Biochemist: A loop tyrosine sits amid the site where a nanobody meets our target, the bacterial nickel metallochaperone HypA.

The target: MHQGCDGSFGGGAGVVDKLRMMGYSGMAMPVETRLVCEGCGTSFQMKTMEDRCPQCGMVYGVTPCHAHDPRSIQAAGIGY

The starting nanobody: DVQLVESGGGLVQAGGSLRLSCAASGFPSNTVIIYWGRQAPGKGREWVSGIWIKTGSIYYASSVKGRFTISRDNAKNTLYLQMNNLKPEDTALYYCATIVAASDDSDDFVAYWGQGTQVTVSS

Predicted structure:
Amino acid sequence: MHQGCDGSFGGGAGVVDKLRMMGYSGMAMPVETRLVCEGCGTSFQMKTMEDRCPQCGMVYGVTPCHAHDPRSIQAAGIGY
Amino acid sequence: DVQLVESGGGLVQAGGSLRLSCAASGFPSNTVIIYWGRQAPGKGREWVSGIWIKTGSIYYASSVKGRFTISRDNAKNTLYLQMNNLKPEDTALYYCATIVAASDDSDDFVAYWGQGTQVTVSS
Repeated sequence: MHQGCDGSFGGGAGVVDKLRMMGYSGMAMPVETRLVCEGCGTSFQMKTMEDRCPQCGMVYGVTPCHAHDPRSIQAAGIGY
Repeated sequence: DVQLVESGGGLVQAGGSLRLSCAASGFPSNTVIIYWGRQAPGKGREWVSGIWIKTGSIYYASSVKGRFTISRDNAKNTLYLQMNNLKPEDTALYYCATIVAASDDSDDFVAYWGQGTQVTVSS
């Protein structure tokens, strides 16, 4: 899959896979973090390193290395 | 590689206190977080409290906030968890861990963790 040509398969899937493999999906975010969902536009609070939009189920992830920077949070896909 | 050894666990009555210690061989300069986790029998691992090294920020799980205090002694490479007002639901294997960045600007990381120290809170 092309990363630049297929936004549905961006780097977010890889981040979420690593979090799940390491057991860090449930680790709390270090700062209060609100997102506007790329799939549906719903504003929601991201509470953990892996979290999902309550409306459409878009899964988001961020590694602990960049968890303080909301620009590093990446979508993995609806239902990922 | 980081070696981590926990101590201070034991049996304590509800309402009691314990102080856990985690002796580290050292913390690399690219350490991201040092933290305490716990795992109760038949349950998944739970993040309890951590110190984010870059910012100095300290975070607590909601279930322990106000009762537990994380701290460190940099001179001794030691992480502590002061646990007050303990409850039976705090019974778990407590472990310390660290996350180290694979490189300065990478999303990749490596985790190290100790074998843990058992905490049992009787009612």

Structural biologist: That is target Y24, with each chain numbered sequentially rather than by an antibody scheme. Every structure and effect on binding here is computed from a prediction of the interface, not measured. Each round is compared with the baseline, the best design so far.

Biochemist: Binder A102, in CDR3, has no steady target contact. What happens to binding with A to R at position 102?

Structural biologist: It is predicted to be roughly unchanged. The arginine finds no partner either, so the baseline stays.

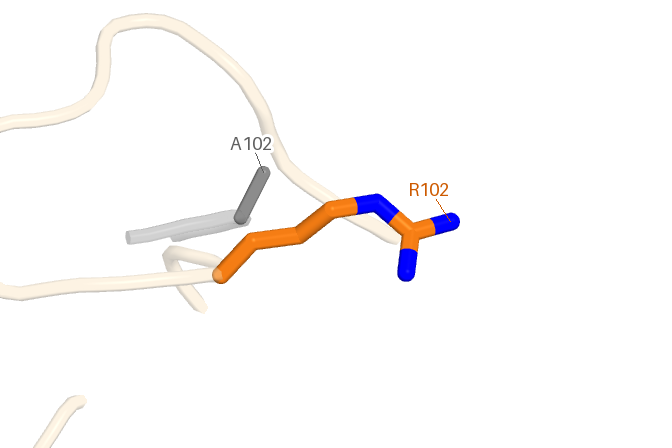
A to R at position 102, old side chain gray and new orange, with no target residue (blue elsewhere) near enough to draw. Each close-up shows one of several predicted models, with close polar atoms joined by dashes; the text follows the consensus of the predictions, so the two can differ.

Biochemist: Nearby D104 also lacks a partner. Which way would binding move with D to E at position 104?

Structural biologist: Probably nowhere. The longer acid makes no lasting contact in the model and is not kept.

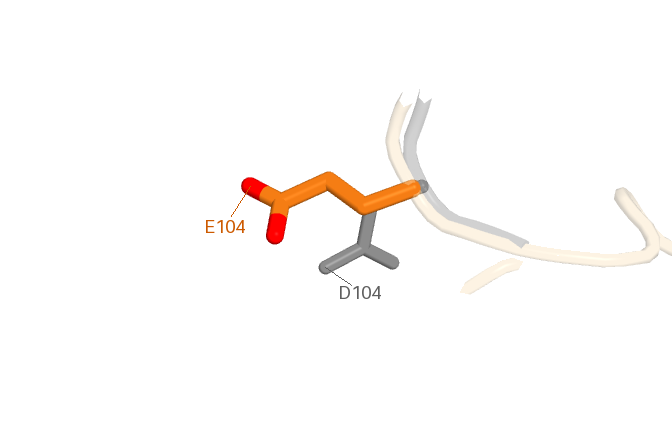
D to E at position 104, with no target residue nearby.

Biochemist: In CDR1, Y35 hydrogen-bonds to target Y24 and rests against it. In CDR2, W52 covers target M27, P30, M49, P64 and A67. Do Y to L at position 35 and W to L at position 52 improve binding?

Structural biologist: No, predicted binding is worse, and the binder cannot be placed reliably. Leucines may be too small to replace these rings, but I cannot separate the two substitutions.

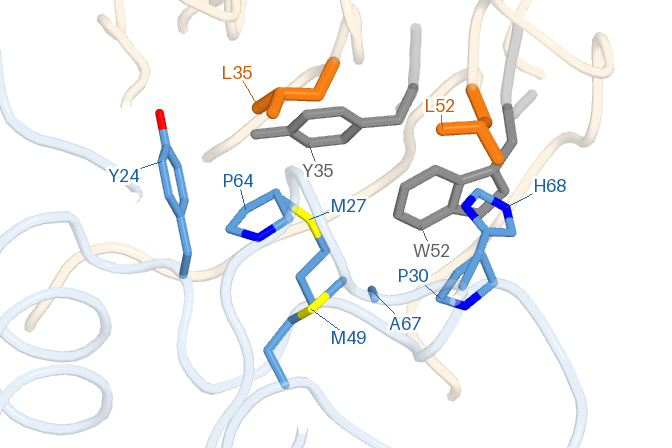
W to L at position 52 and Y to L at position 35, with target Y24, M27, P30 and P64.

Biochemist: T31 in CDR1 makes no stable contact. How does T to V at position 31 change affinity?

Structural biologist: The prediction leaves it unchanged. Valine is equally unengaged, and although binder W47 gains contact with target Y24, the baseline stands.

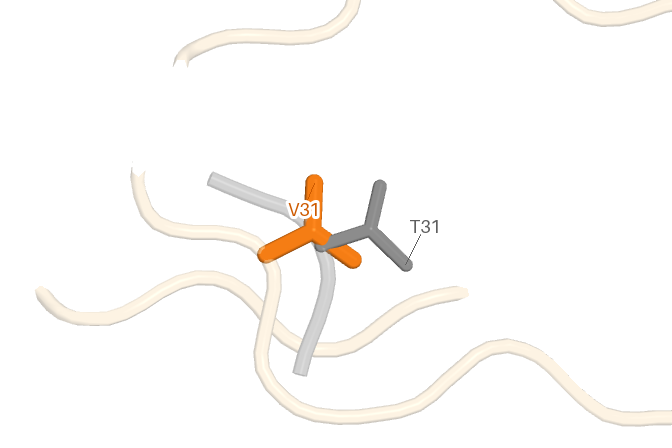
T to V at position 31, with no target residue nearby.

Biochemist: Back to Y35, the partner of target Y24, along with Y59 in CDR2, which has no steady contact. How would binding shift with Y to F at both positions 35 and 59?

Structural biologist: It is expected to weaken, and no trustworthy pose emerges. Losing the hydroxyl at 35 could break the bond to Y24, though this round does not isolate that.

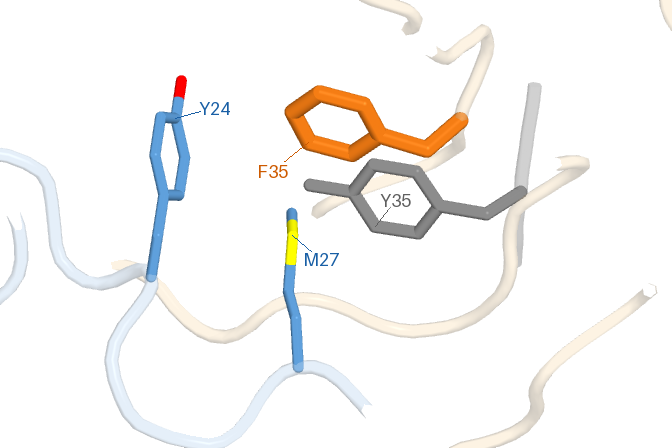
Y to F at position 35, with target Y24 and M27.

Biochemist: S106 in CDR3 grazes target C65 and H66. Does S to T at position 106 reduce affinity?

Structural biologist: No, computed affinity seems steady. Threonine only brushes H66, so its extra methyl apparently adds little. We keep serine.

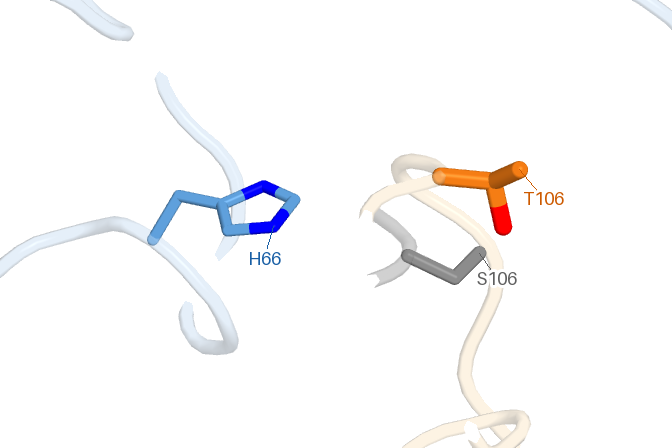
S to T at position 106 beside target H66, with the old binder laid onto the new pose.

Biochemist: T55 in CDR2 has no consistent partner. What happens if we go with T to V at position 55?

Structural biologist: Predicted binding improves, and this becomes the baseline. V55 settles against target V31, so trading a hydroxyl for a methyl may suit this nonpolar edge. Binder S57 and D108 also gain hydrogen bonds to the target backbone at P30 and G7, respectively.

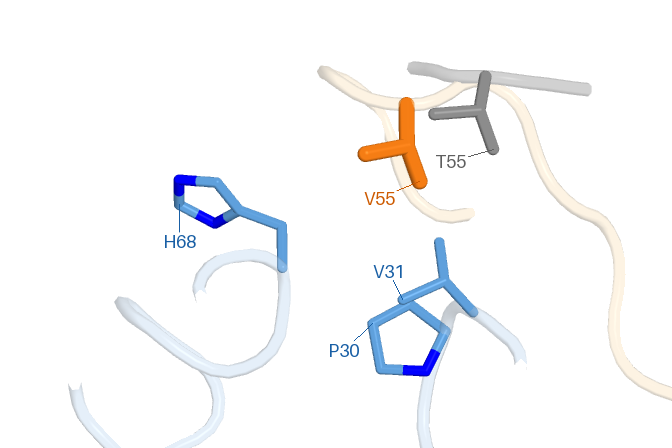
T to V at position 55, with target P30, V31 and H68.

Biochemist: Binder Y59 now leans on target A28. Which direction would binding take with Y to D at position 59?

Structural biologist: Downward, the model suggests. Aspartate still reaches A28, but a charge probably suits that nonpolar spot less than a ring does. Framework R45 also loses its hydrogen bond to the backbone of target M22.

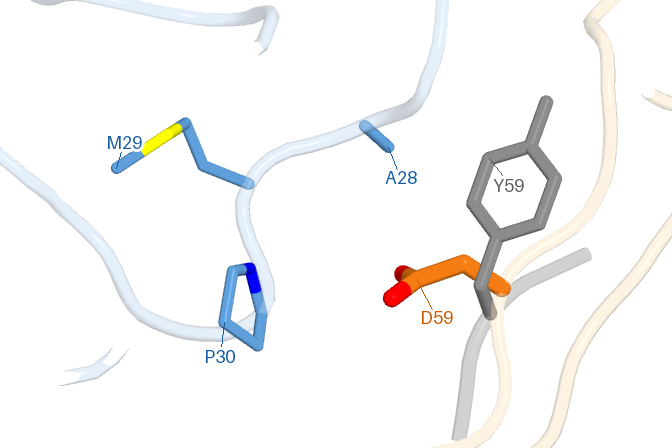
Y to D at position 59, with target A28, M29 and P30.

Biochemist: With Y59 on target A28, and A101 in CDR3 just skimming target C65, do Y to V at position 59 and A to V at position 101 help?

Structural biologist: No, the pair is predicted to bind worse. Both valines keep those contacts, but binder R45, W47 and V55 each lose one. The missing ring may matter again, although either substitution could be responsible.

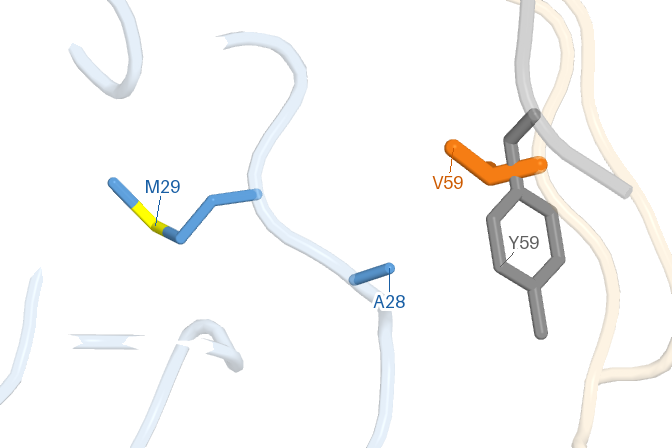
Y to V at position 59, with target A28 and M29.

Biochemist: In CDR3, A102 still has no partner, and A111 shares a backbone hydrogen bond with target Q3. How do A to R at position 102 and A to D at position 111 change affinity?

Structural biologist: They raise predicted affinity, and both enter the baseline. D111 hydrogen-bonds to target Y24 and lies against it, while R102 makes no steady contact. A carboxylate is a good acceptor for a tyrosine hydroxyl, and the arginine alone is neutral in the starting design, so D111 is the likelier contributor.

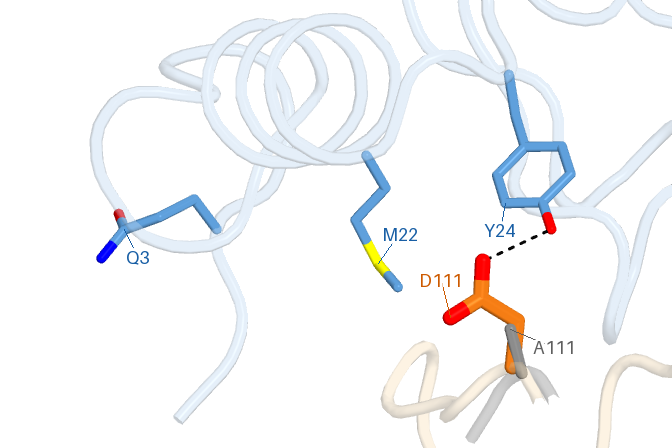
A to D at position 111, with target Q3, M22 and Y24.

Biochemist: Given that bond to target Y24, how would binding shift with D to I at position 111?

Structural biologist: It is expected to weaken sharply, leaving no dependable pose. Isoleucine's side chain cannot hydrogen-bond, and its branched bulk may fit poorly beside Y24.

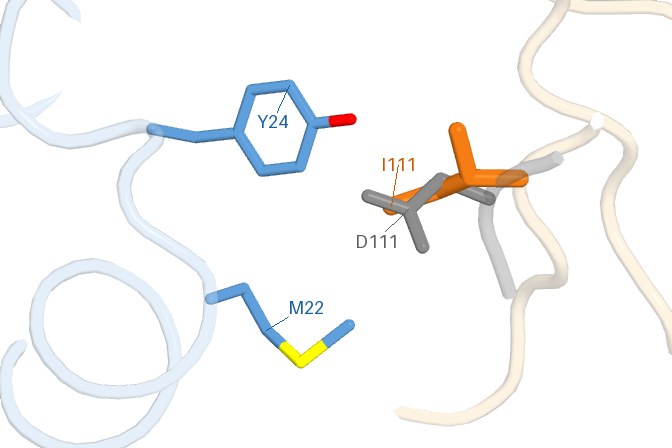
D to I at position 111, with target M22 and Y24.

Biochemist: Binder T31 remains unengaged. Does T to V at position 31 reduce affinity on this baseline?

Structural biologist: No, modelled affinity holds steady. Valine again finds nothing to hold and is not kept.

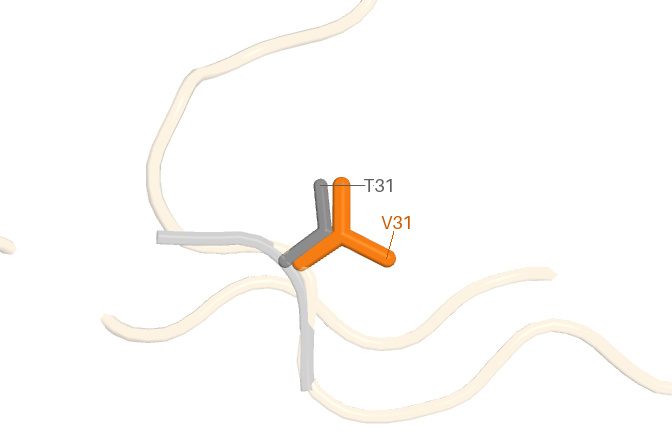
T to V at position 31, with no target residue close enough to show.

Biochemist: Binder W52 spans target M27, P30, M49 and P64. What happens with W to F at position 52?

Structural biologist: Predicted binding gets weaker. Phenylalanine keeps both prolines but loses both methionines, suggesting that this patch needs tryptophan's broader ring system.

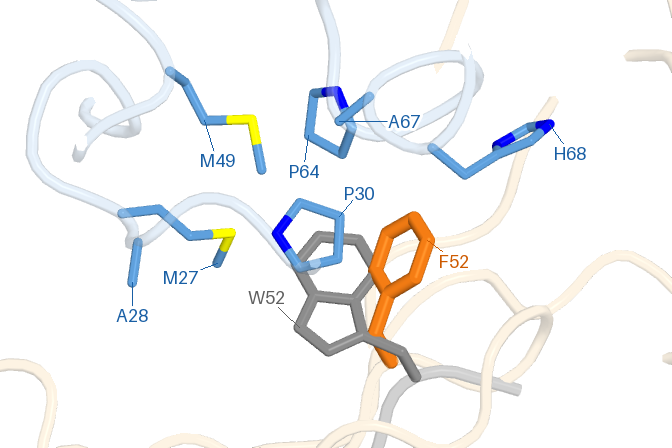
W to F at position 52, with target M27, P30, M49 and P64.

Biochemist: Binder R102 has no firm contact, while D111 holds target Y24. Where would binding go with R to A at position 102 and D to I at position 111?

Structural biologist: Steeply downward in the prediction, with no reliable placement. The isoleucine alone also causes a large drop, so it is probably enough to explain this one.

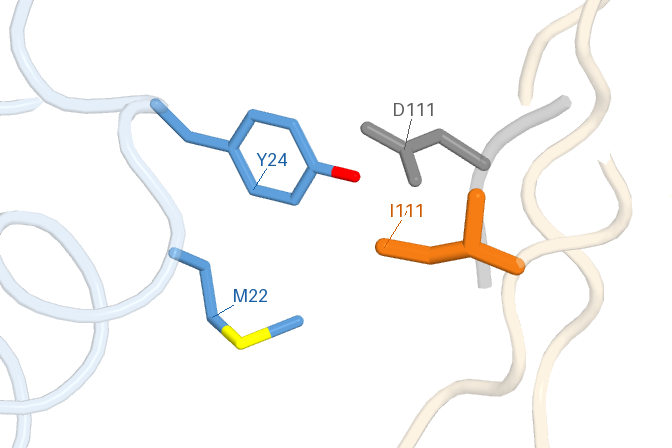
D to I at position 111, beside target M22 and Y24.

Biochemist: F109 in CDR3 nestles among target K18, M22, Y24, T63, P64 and C65. Does F to H at position 109 make it bind better?

Structural biologist: No, computed binding is worse. Histidine keeps Y24, P64 and C65 and hydrogen-bonds to the C65 backbone, but loses the other three. Binder Y35 also lets go of target Y24 and M27. One polar bond apparently cannot replace that hydrophobic packing.

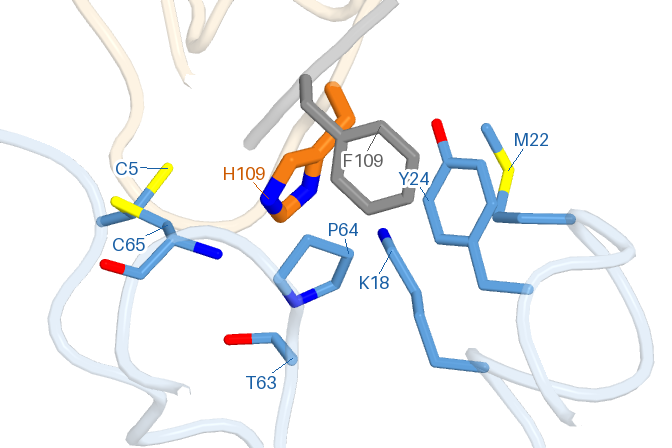
F to H at position 109, with target K18, M22, Y24, T63, P64 and C65.

Biochemist: In that same pocket, how would binding shift with F to V at position 109?

Structural biologist: It is predicted to weaken greatly. Valine reaches only target Y24, and binder Y35 again loses its hold. Being nonpolar seems insufficient without the size to fill the pocket.

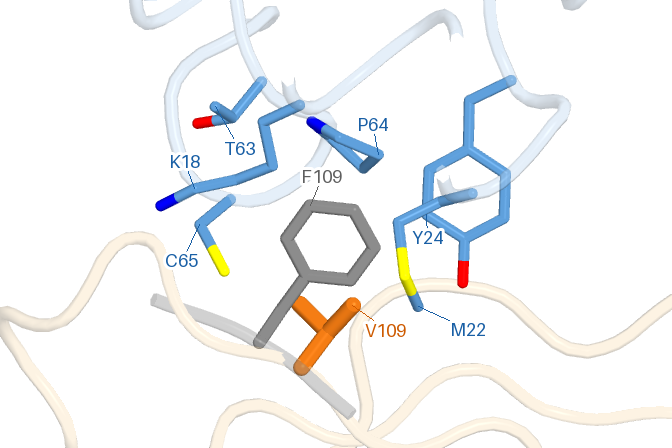
F to V at position 109, with target K18, M22, Y24, T63, P64 and C65.

Biochemist: D105 in CDR3 only brushes target H66. Does D to L at position 105 reduce affinity?

Structural biologist: No, predicted affinity seems steady. Leucine makes no lasting contact, so that light touch probably matters little. The baseline stays.

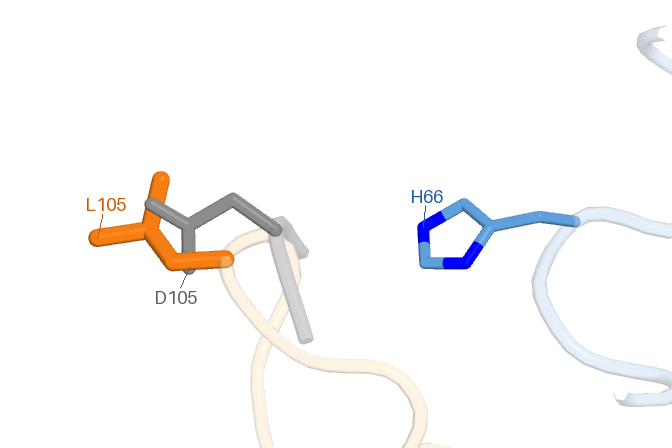
D to L at position 105, with target H66.

Biochemist: Binder A101 still skims target C65. What happens with A to P at position 101?

Structural biologist: Modelled binding improves, and the proline is kept. It sits properly against C65, and binder D107 now bonds to target T63 through its backbone instead of its side chain. Proline adds nonpolar surface and may also stiffen CDR3 in a useful shape.

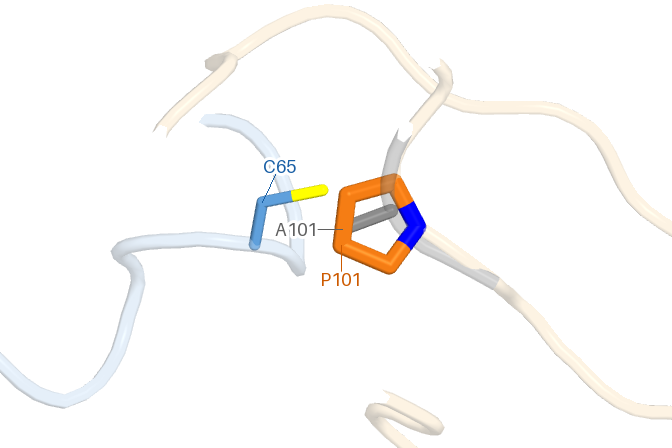
A to P at position 101, with target C65.

Biochemist: Which design comes out best overall?

Structural biologist: The one carrying T to V at position 55, A to P at position 101, A to R at position 102 and A to D at position 111. It is predicted to bind far better than the start, with a confidently modelled interface.

Its sequence: DVQLVESGGGLVQAGGSLRLSCAASGFPSNTVIIYWGRQAPGKGREWVSGIWIKVGSIYYASSVKGRFTISRDNAKNTLYLQMNNLKPEDTALYYCATIVPRSDDSDDFVDYWGQGTQVTVSS

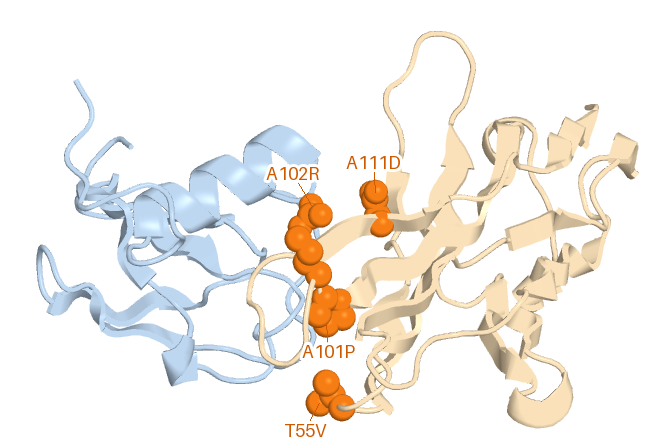
The final complex, target pale blue and binder pale orange, with side chains that differ from the start as orange spheres.

Biochemist: So what does this target want from a binder?

Structural biologist: The predictions favor two large aromatics: binder F109 in the pocket around target M22, Y24 and P64, and W52 across the methionine and proline patch. They also favor hydrogen-bonding partners for target Y24, namely D111 and probably Y35. Around these, binder D108 forms a salt bridge with target K18, D107 bonds to T63 and H66, and framework R45 and W47 hold the stretch from target M22 to M27, though none of those four is varied.

At the rim, the models prefer proline at 101, tyrosine at 59 and valine at 55, which ends up against target H68. R102 has no demonstrated benefit and finishes near the like charge of target K18. The substitutions at 31, 104, 105 and 106 make little predicted difference. What the predictions disfavor is shrinking the aromatics, putting a polar ring at 109, or replacing the acid at 111 with a branched hydrophobe.